The starting design was a nanobody directed against a bacterial DUF721 domain-containing protein.

Target sequence: MKHIKEAVETFIKKARIGERQEERFIADNWEKIVGSKAGSMTKPFKFKDGKLFVSVENSVAMGEAVYVKKAMIESINRAFKEKKVKEIIMRIEQ

Starting nanobody sequence: DVQLVESGGGLVQPGGSLRLSCAASESILGQDAMAWYRQGPGEQRELVAVIFANGNPFYADSVKGRFTISRDNAKNMVYLLMSNLRPEDTAVYYCNRMFSEPWGQGTQVTVSS

Predicted structure:
């Protein structure tokens, strides 16, 4: 049986293997971190040097994303149980 | 789609309390992040609080320690308990799923002596 807490602890153990694995876990758990609707309108695609790069479906979603960046960062860092993400960089998907 | 109706606003003195309610027309299952926003006179809309699907809250710095967001999924309700209200909290308050449109009409909160 896998709980949200257990998934978080597994992710923390793998944080030592590098940003590629952190990036993968963020992507794999994105909807759980930000919610179903937010997950349908956004997609993380790169994590480097504390910066999470997120594509946003359209300009309307981009306007919302500006207001919720801090909330998203806090939700992600709770999943890591440490301040891994310092900034979210958003761009509109082509 | 899902309709959201805000209520519970009103006129209150500084230091007072109000509880805002957000009723959904359909289930807002625990898989969505729900948020309260506000827009004061002549101001841009700002995020006030979020409750994530796992029950973890987020609060803007300006309201942290004074406001509490909660949800009751069985009743399709989201709440914002506002305590120690200040004139700066005067705004129209809106409830929405993060990244969702359209917005409801909101509920007016006025903090004045």
């Amino acid at each position: 049986m896998k709980h949200i807490k257990e998934a978080v602890e597994t992710f923390i153990k793998k944080a030592r293997i590098g940003e590629r694995q952190e990036e993968r876990f963020i992507a794999d758990n994105w909807e759980k971190i930000v919610g179903s609707k937010a997950g349908s309108m956004t997609k993380p695609f790169k994590f480097k040097d504390g910066k999470l790069f997120v594509s946003v479906e359209n300009s309307v979603a981009m306007g919302e994303a500006v207001y919720v960046k801090k909330a998203m960062i806090e939700s992600i860092n709770r999943a890591f149980k440490e301040k891994k993400v310092k900034e979210i960089i958003m761009r509109i998907e082509q | 789609d899902v309709q959201l109706v805000e209520s519970g606003g009103g006129l209150v003195q500084p230091g007072g309390s109000l509880r805002l309610s957000c009723a959904a027309s359909e289930s807002i299952l625990g898989q969505d992040a729900m948020a309260w926003y506000r827009q004061g006179p002549g101001e841009q809309r700002e995020l006030v609080a979020v409750i994530f699907a796992n029950g973890n809250p987020f609060y803007a710095d300006s309201v942290k320690g004074r406001f509490t967001i909660s949800r009751d999924n069985a009743k399709n309700m989201v709440y914002l308990l506002m305590s120690n209200l200040r004139p700066e909290d005067t705004a129209v308050y809106y409830c929405n799923r993060m990244f969702s449109e359209p917005w409801g009409q909101g509920t007016q909160v006025t903090v004045s002596s």

Both chains are numbered sequentially, without an antibody numbering scheme. All structures and outcomes described here were computed, and no affinity was measured.

The nanobody sat against a largely helical surface. Its CDR3 residue Phe99 nestled among target Ala38, Met41, Thr42, Ala61, Glu64, Ala65, Val68 and Met72. In CDR2, Phe52 covered target Val34, Ala71 and Ser75, while Phe58 lay along target Lys70, Ala71 and Glu74. CDR1 hydrogen-bonded to the target backbone at Ser36 and Lys37. From the framework, Tyr37 hydrogen-bonded to target Glu64, and Asp61 formed a salt bridge with target Lys70.

Each variant was built on, and compared with, the best design so far, called the incumbent. All substitutions were in the binder.

## Variant 1

Val50Pro, Phe99Leu and Glu101Arg gave a much poorer predicted binder, with no reliable pose. Leucine offered less surface than Phe99 to the hydrophobic patch around target Ala38. Val50 and Glu101 had only grazed the target, but proline may have distorted the CDR2 strand, and arginine reversed a charge.

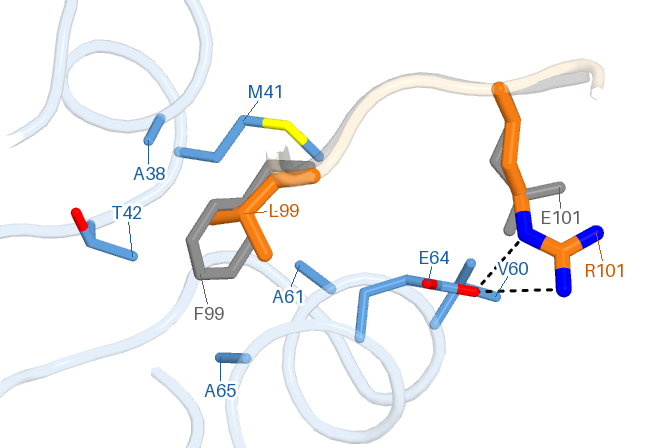
Phe99Leu and Glu101Arg near target Ala38, Val60 and Glu64, with old side chains gray, new ones orange and target residues blue. Here and below, any dashes link polar atoms that lie close in one sampled model; the discussion ignores those that don't recur across predictions.

## Variant 2

Asp32Tyr, Val50Ala, Phe52Tyr and Phe58Leu were strongly disfavored by the calculation, which could not place the binder confidently. Asp32 had bonded to the backbone of target Lys37, a role perhaps unsuited to bulky tyrosine. Both CDR2 rings flanking target Ala71 also changed, as did nearby Val50.

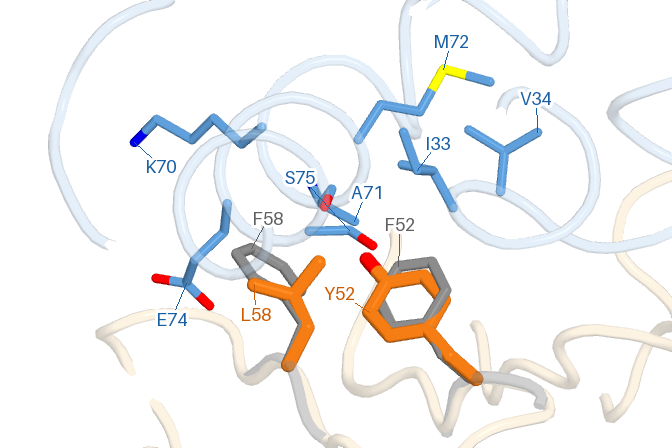
Phe52Tyr and Phe58Leu, overlaid on the incumbent's pose, near target Val34, Lys70 and Ala71.

## Variant 3

With Ala33Val, Pro57Thr, Phe58Asn and Ser100Gly, predicted affinity fell sharply, and the pose became uncertain. Small, polar asparagine probably could not replace the Phe58 ring against target Ala71. Threonine may have loosened the backbone through which Pro57 bonded to target Arg78. The other two positions had been peripheral.

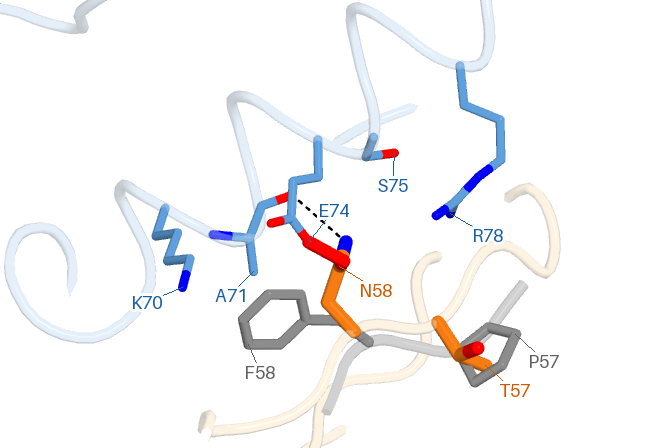
Phe58Asn and Pro57Thr beside target Lys70, Ala71, Glu74 and Arg78.

## Variant 4

The variant carrying Phe52Tyr, Phe99Asp and Ser100Asp ranked far lower and lacked a dependable pose. Aspartate at 99 would have put a negative charge in a mostly nonpolar site beside target Glu64. That was a plausible penalty, though inseparable from the other substitutions.

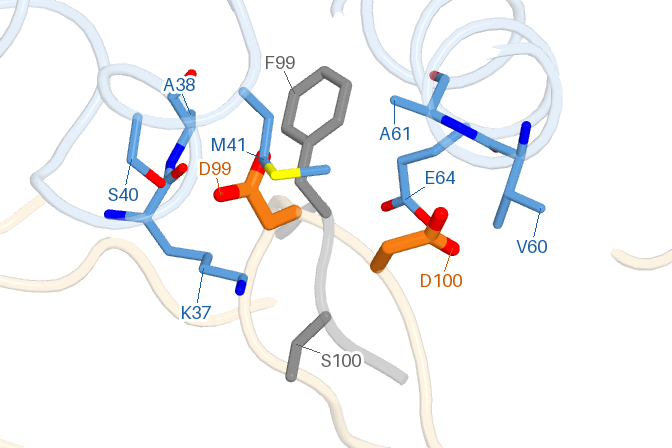
Phe99Asp and Ser100Asp, overlaid on the incumbent's pose, near target Lys37, Met41 and Glu64.

## Variant 5

Gln31His, Asp32Tyr, Phe52Val and Ser100Glu were expected to make a much weaker binder. No trustworthy complex emerged. Valine probably could not span target Val34, Ala71 and Ser75 as Phe52 had, while the CDR1 substitutions may have disturbed the bonds to the target backbone.

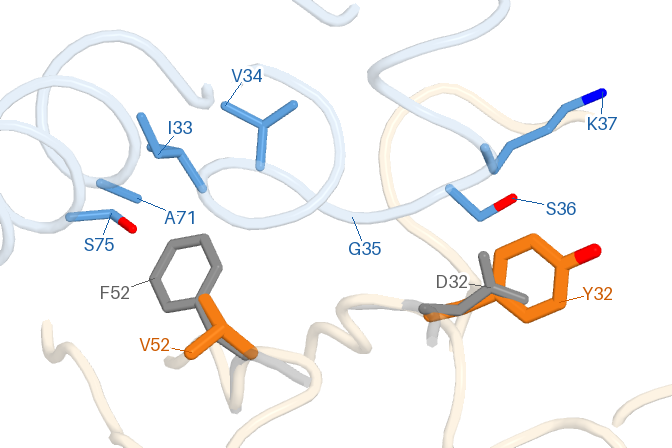
Phe52Val and Asp32Tyr, overlaid on the incumbent's pose, near target Val34, Ser36 and Ala71.

## Variant 6

Phe52Tyr with Phe58Leu ranked far lower, again without a secure pose. This pair thus sufficed to reproduce the outcome of variant 2. Either the hydroxyl added near target Val34 and Ser75 or the ring removed from target Lys70 and Ala71 could have been responsible.

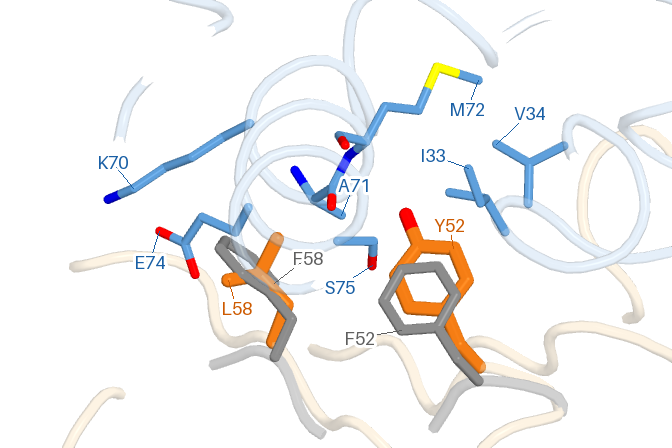
Phe52Tyr and Phe58Leu beside target Val34, Lys70, Ala71 and Ser75.

## Variant 7

The calculation heavily disfavored Phe52His, Phe99His and Glu101Tyr, leaving the placement unresolved. Histidine kept a flat ring at both phenylalanine sites, but a smaller, more polar one, probably ill-suited to target Val34 and Val68. Glu101 had only brushed target Val60.

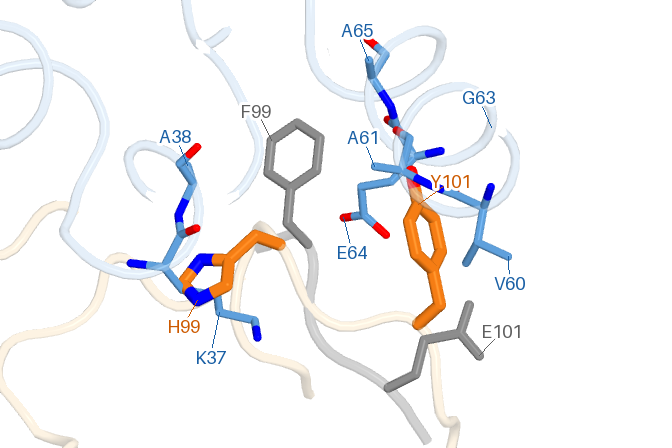
Phe99His and Glu101Tyr, overlaid on the incumbent's pose, near target Ala38, Val60 and Glu64.

## Variant 8

Predicted affinity dropped steeply with Phe52Tyr, Phe99Asn and Ser100Gly, and no convincing pose remained. Although uncharged, asparagine would have brought an amide needing hydrogen-bond partners into the largely hydrophobic Phe99 site. The recurring Phe52Tyr was another possible cause.

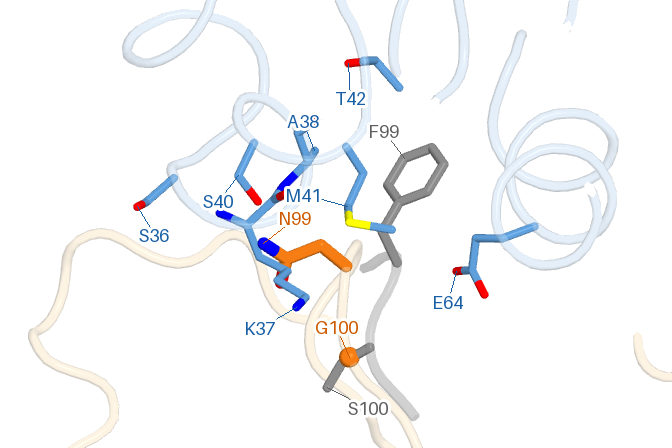
Phe99Asn and Ser100Gly, overlaid on the incumbent's pose, near target Lys37, Ala38 and Met41.

## Variant 9

Phe52Leu, Phe58Trp and Phe99Tyr produced a far poorer predicted binder of uncertain orientation. These fairly conservative exchanges reshaped all the main aromatic contacts at once. Hydrophobic character alone was apparently insufficient, and the tyrosine hydroxyl may have lacked room near target Ala38 and Thr42.

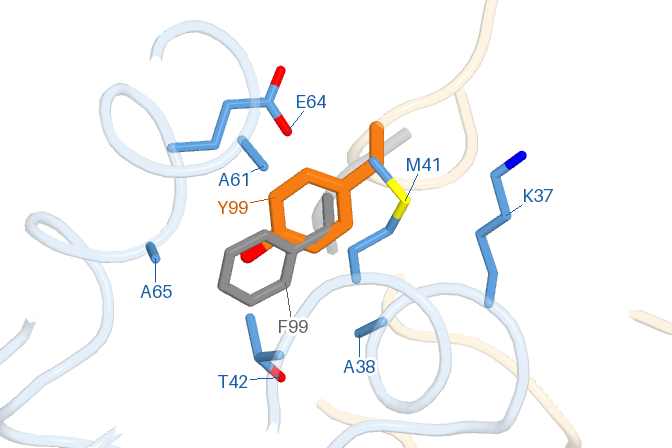
Phe99Tyr among target Ala38, Met41, Thr42 and Ala65.

## Variant 10

Combining Phe52Val, Asn54Phe and Met98Val gave a design that ranked much lower and could not be positioned reliably. Valine shortened both the side chain covering target Val34 and the one reaching target Val68, plausibly leaving gaps. Asn54 had made no persistent contact.

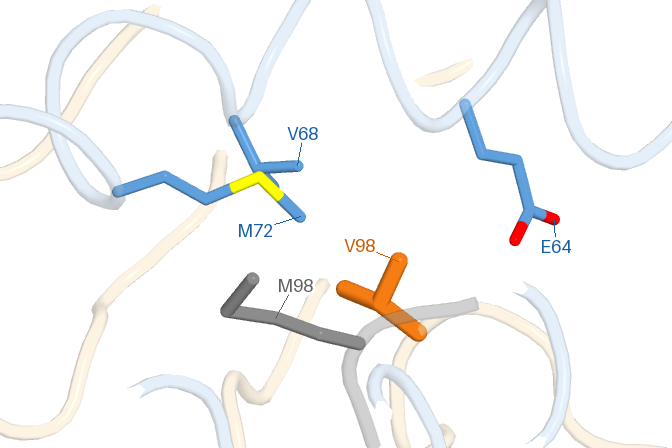
Met98Val near target Glu64, Val68 and Met72.

## Variant 11

Pro57Leu and Phe58Leu yielded what was expected to be a far weaker binder, with no settled pose. Phe52 and Phe99 were intact, so altering this stretch of CDR2 was enough. The likely costs were lost rigidity near target Arg78 and lost aromatic surface over target Ala71. The starting design remained the incumbent.

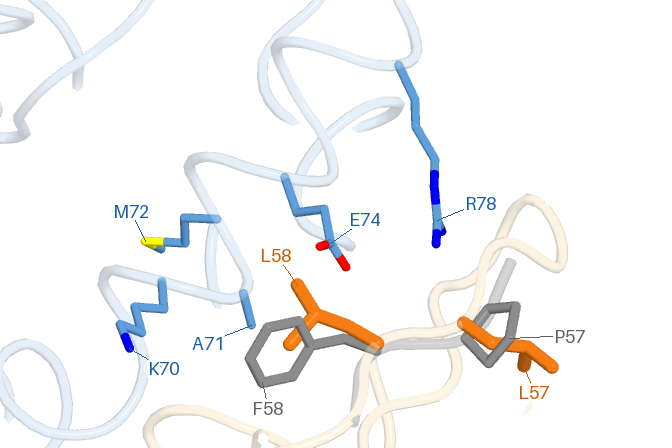
Phe58Leu and Pro57Leu, overlaid on the incumbent's pose, near target Ala71, Glu74 and Arg78.

## Variant 12

With Gln31Ile, Phe99Met and Ser100Gly, predicted affinity rose sharply, and this variant became the incumbent. Met99 occupied much of the phenylalanine site but gave up target Met41, Met72 and the backbone bond to target Glu64. Ile31 kept the main-chain bond to target Ser36, and Gly100 still only skimmed target Lys37.

Elsewhere, binder Arg45 formed a salt bridge with target Glu64 as the Tyr37 bond disappeared, and binder Met98 reached target Val34. Flexible, unbranched methionine may have fitted the site more comfortably, but the contacts did not clearly explain so large a gain, and no substitution was isolated.

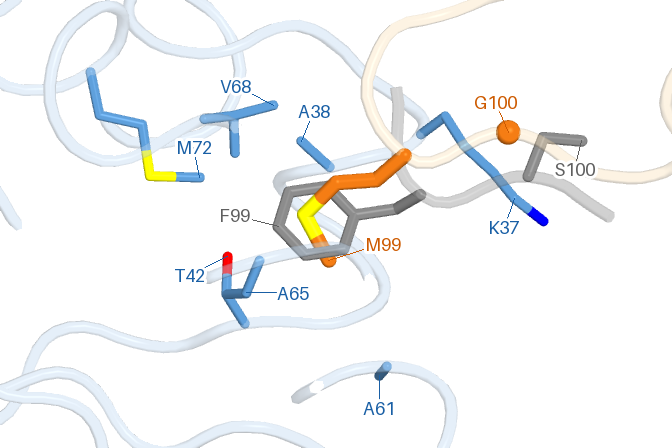
Phe99Met and Ser100Gly near target Lys37, Ala38, Thr42 and Val68.

## Variant 13

Phe58Trp and Gly100Val ranked far below the new incumbent, without a credible pose. The larger indole may have fitted poorly along target Lys70, Ala71 and Glu74. Alternatively, branched valine may have restricted the CDR3 backbone next to Met99.

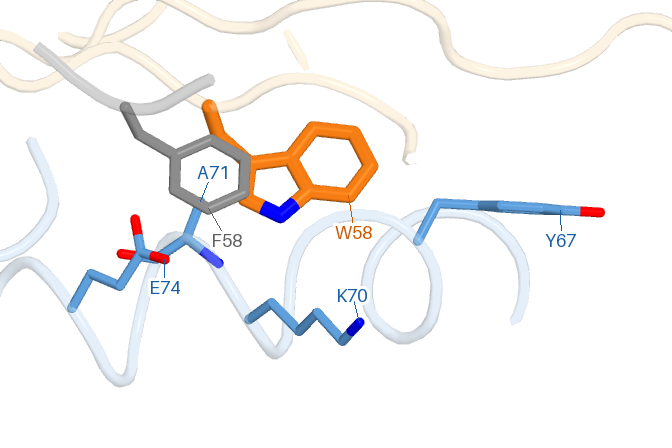
Phe58Trp beside target Tyr67, Lys70, Ala71 and Glu74.

## Variant 14

Asp32Tyr, Val50Pro and Phe58Ile were strongly disfavored, and the modelled complex was unreliable. Asp32 had been bonding to the backbone of target Ser36 and Lys37, which tyrosine probably could not reproduce. Isoleucine removed the ring over target Ala71, and proline again risked distorting CDR2.

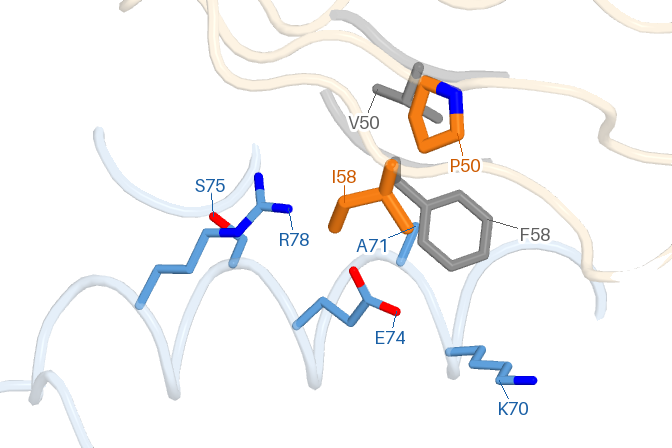
Phe58Ile and Val50Pro, overlaid on the incumbent's pose, near target Lys70, Ala71 and Glu74.

## Variant 15

Ala33Thr and Asn56Val gave a better predicted binder, and both were carried forward. Ala33 had scarcely met the target, whereas Thr33 hydrogen-bonded to the backbone of target Val34 and Gly35 and rested against Val34. Asn56 had leaned only on target Arg78, while Val56 also reached target Ala71, Glu74 and Ser75. A hydroxyl facing exposed backbone and a nonpolar group against the helix could each have helped.

The pose shifted, and binder Tyr37 regained target Glu64 as the Arg45 salt bridge was lost. Binder Asp32 gained a further bond to target Ser36 but lost Lys37, and Ile31 lost its main-chain bond.

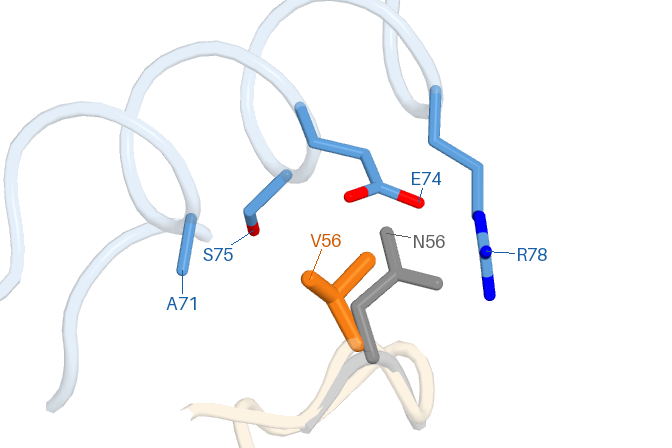
Asn56Val beside target Ala71, Glu74, Ser75 and Arg78, with the earlier binder overlaid on the new pose.

## Variant 16

The calculation favored Leu29Val, Asp32Asn, Ala53Pro and Phe58Tyr, which together formed the next incumbent. Asn32 bonded to the backbone of both target Ser36 and Lys37. Pro53 settled against target Ile33 and Val34, whereas alanine had only grazed target Lys32. Tyr58 kept a ring against target Tyr67 and Val68 but left Ala71, and position 29 still had no lasting contact.

Binder Val50 and Phe52 gained target Val68, and Ile31 recovered its bond to target Ser36. Binder Thr33 lost its Val34 packing and Gly35 bond, and Leu47 left target Glu64. The added hydrophobic contact may have outweighed these losses.

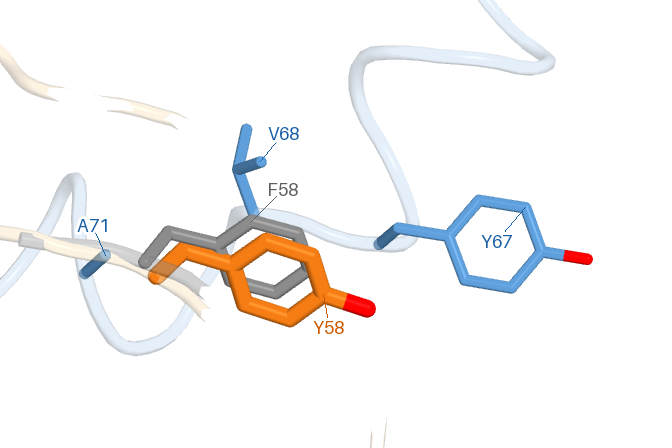
Phe58Tyr beside target Tyr67, Val68 and Ala71.

## Variant 17

Ile31Val, Phe52Tyr and Tyr58Thr made a much poorer predicted binder. Val31 retained main-chain bonding to target Ser36. Tyr52 gained a bond to the backbone of target Met72 but lost Val68, and Thr58 touched only target Ala71, abandoning Tyr67 and Val68. Binder Asn54 also lost the hold it had by then on target Ser75 and Arg78. The new hydrogen bonding apparently did not repay these losses.

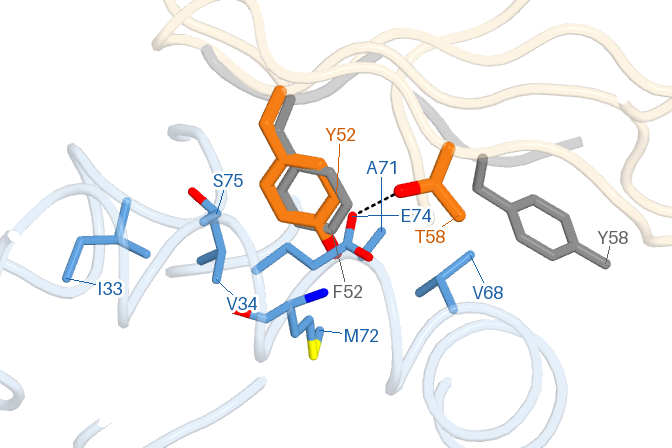
Phe52Tyr and Tyr58Thr near target Val34, Val68, Ala71 and Met72.

## Variant 18

Predicted affinity fell greatly with Ile31Tyr, Thr33Glu and Gly100Ile, and no pose was well supported. Glutamate could not donate a hydrogen bond as Thr33 probably had to the backbone of target Val34. Added bulk near target Ser36 and Lys37 may also have interfered.

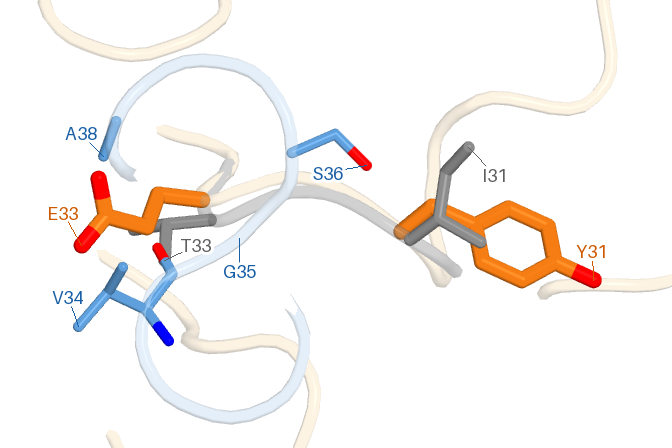
Thr33Glu and Ile31Tyr beside target Val34, Gly35 and Ser36.

## Final design and target preferences

Variant 16 was the best design overall, ranking far above the start with a confidently predicted interface. It carried Leu29Val, Gln31Ile, Asp32Asn, Ala33Thr, Ala53Pro, Asn56Val, Phe58Tyr, Phe99Met and Ser100Gly.

Final sequence: DVQLVESGGGLVQPGGSLRLSCAASESIVGINTMAWYRQGPGEQRELVAVIFPNGVPYYADSVKGRFTISRDNAKNMVYLLMSNLRPEDTAVYYCNRMMGEPWGQGTQVTVSS

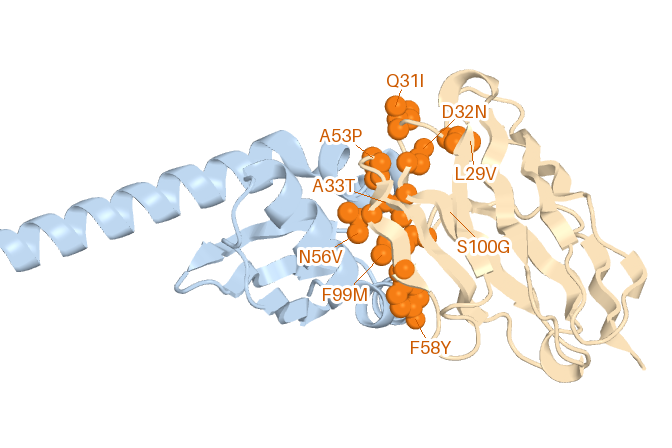
The final complex, with the target pale blue, the binder pale orange and side chains differing from the start as orange spheres.

Because substitutions always came in groups, individual preferences remained inferences. The predictions favored a hydrophobic core: methionine at binder position 99 against target Ala38, Met41, Thr42, Ala61 and Ala65, phenylalanine at 52 across target Val34 to Ser75, and a six-membered ring at 58 against target Tyr67 and Val68. Compact nonpolar residues at 50, 53 and 56, together with Met98, extended this surface.

Around that core, the predictions favored small polar side chains at binder positions 32 and 33, bonding to the target backbone from Val34 to Lys37. Binder Asn54 engaged target Ser75 and Arg78, and binder Tyr37 engaged target Glu64.

The changes to avoid, seen only in disfavored variants, included any replacement of Phe52, a nonaromatic residue or tryptophan at 58, leucine or polar residues at 99, tyrosine at 32, proline at 50, loss of Pro57, and charged or branched residues at 100.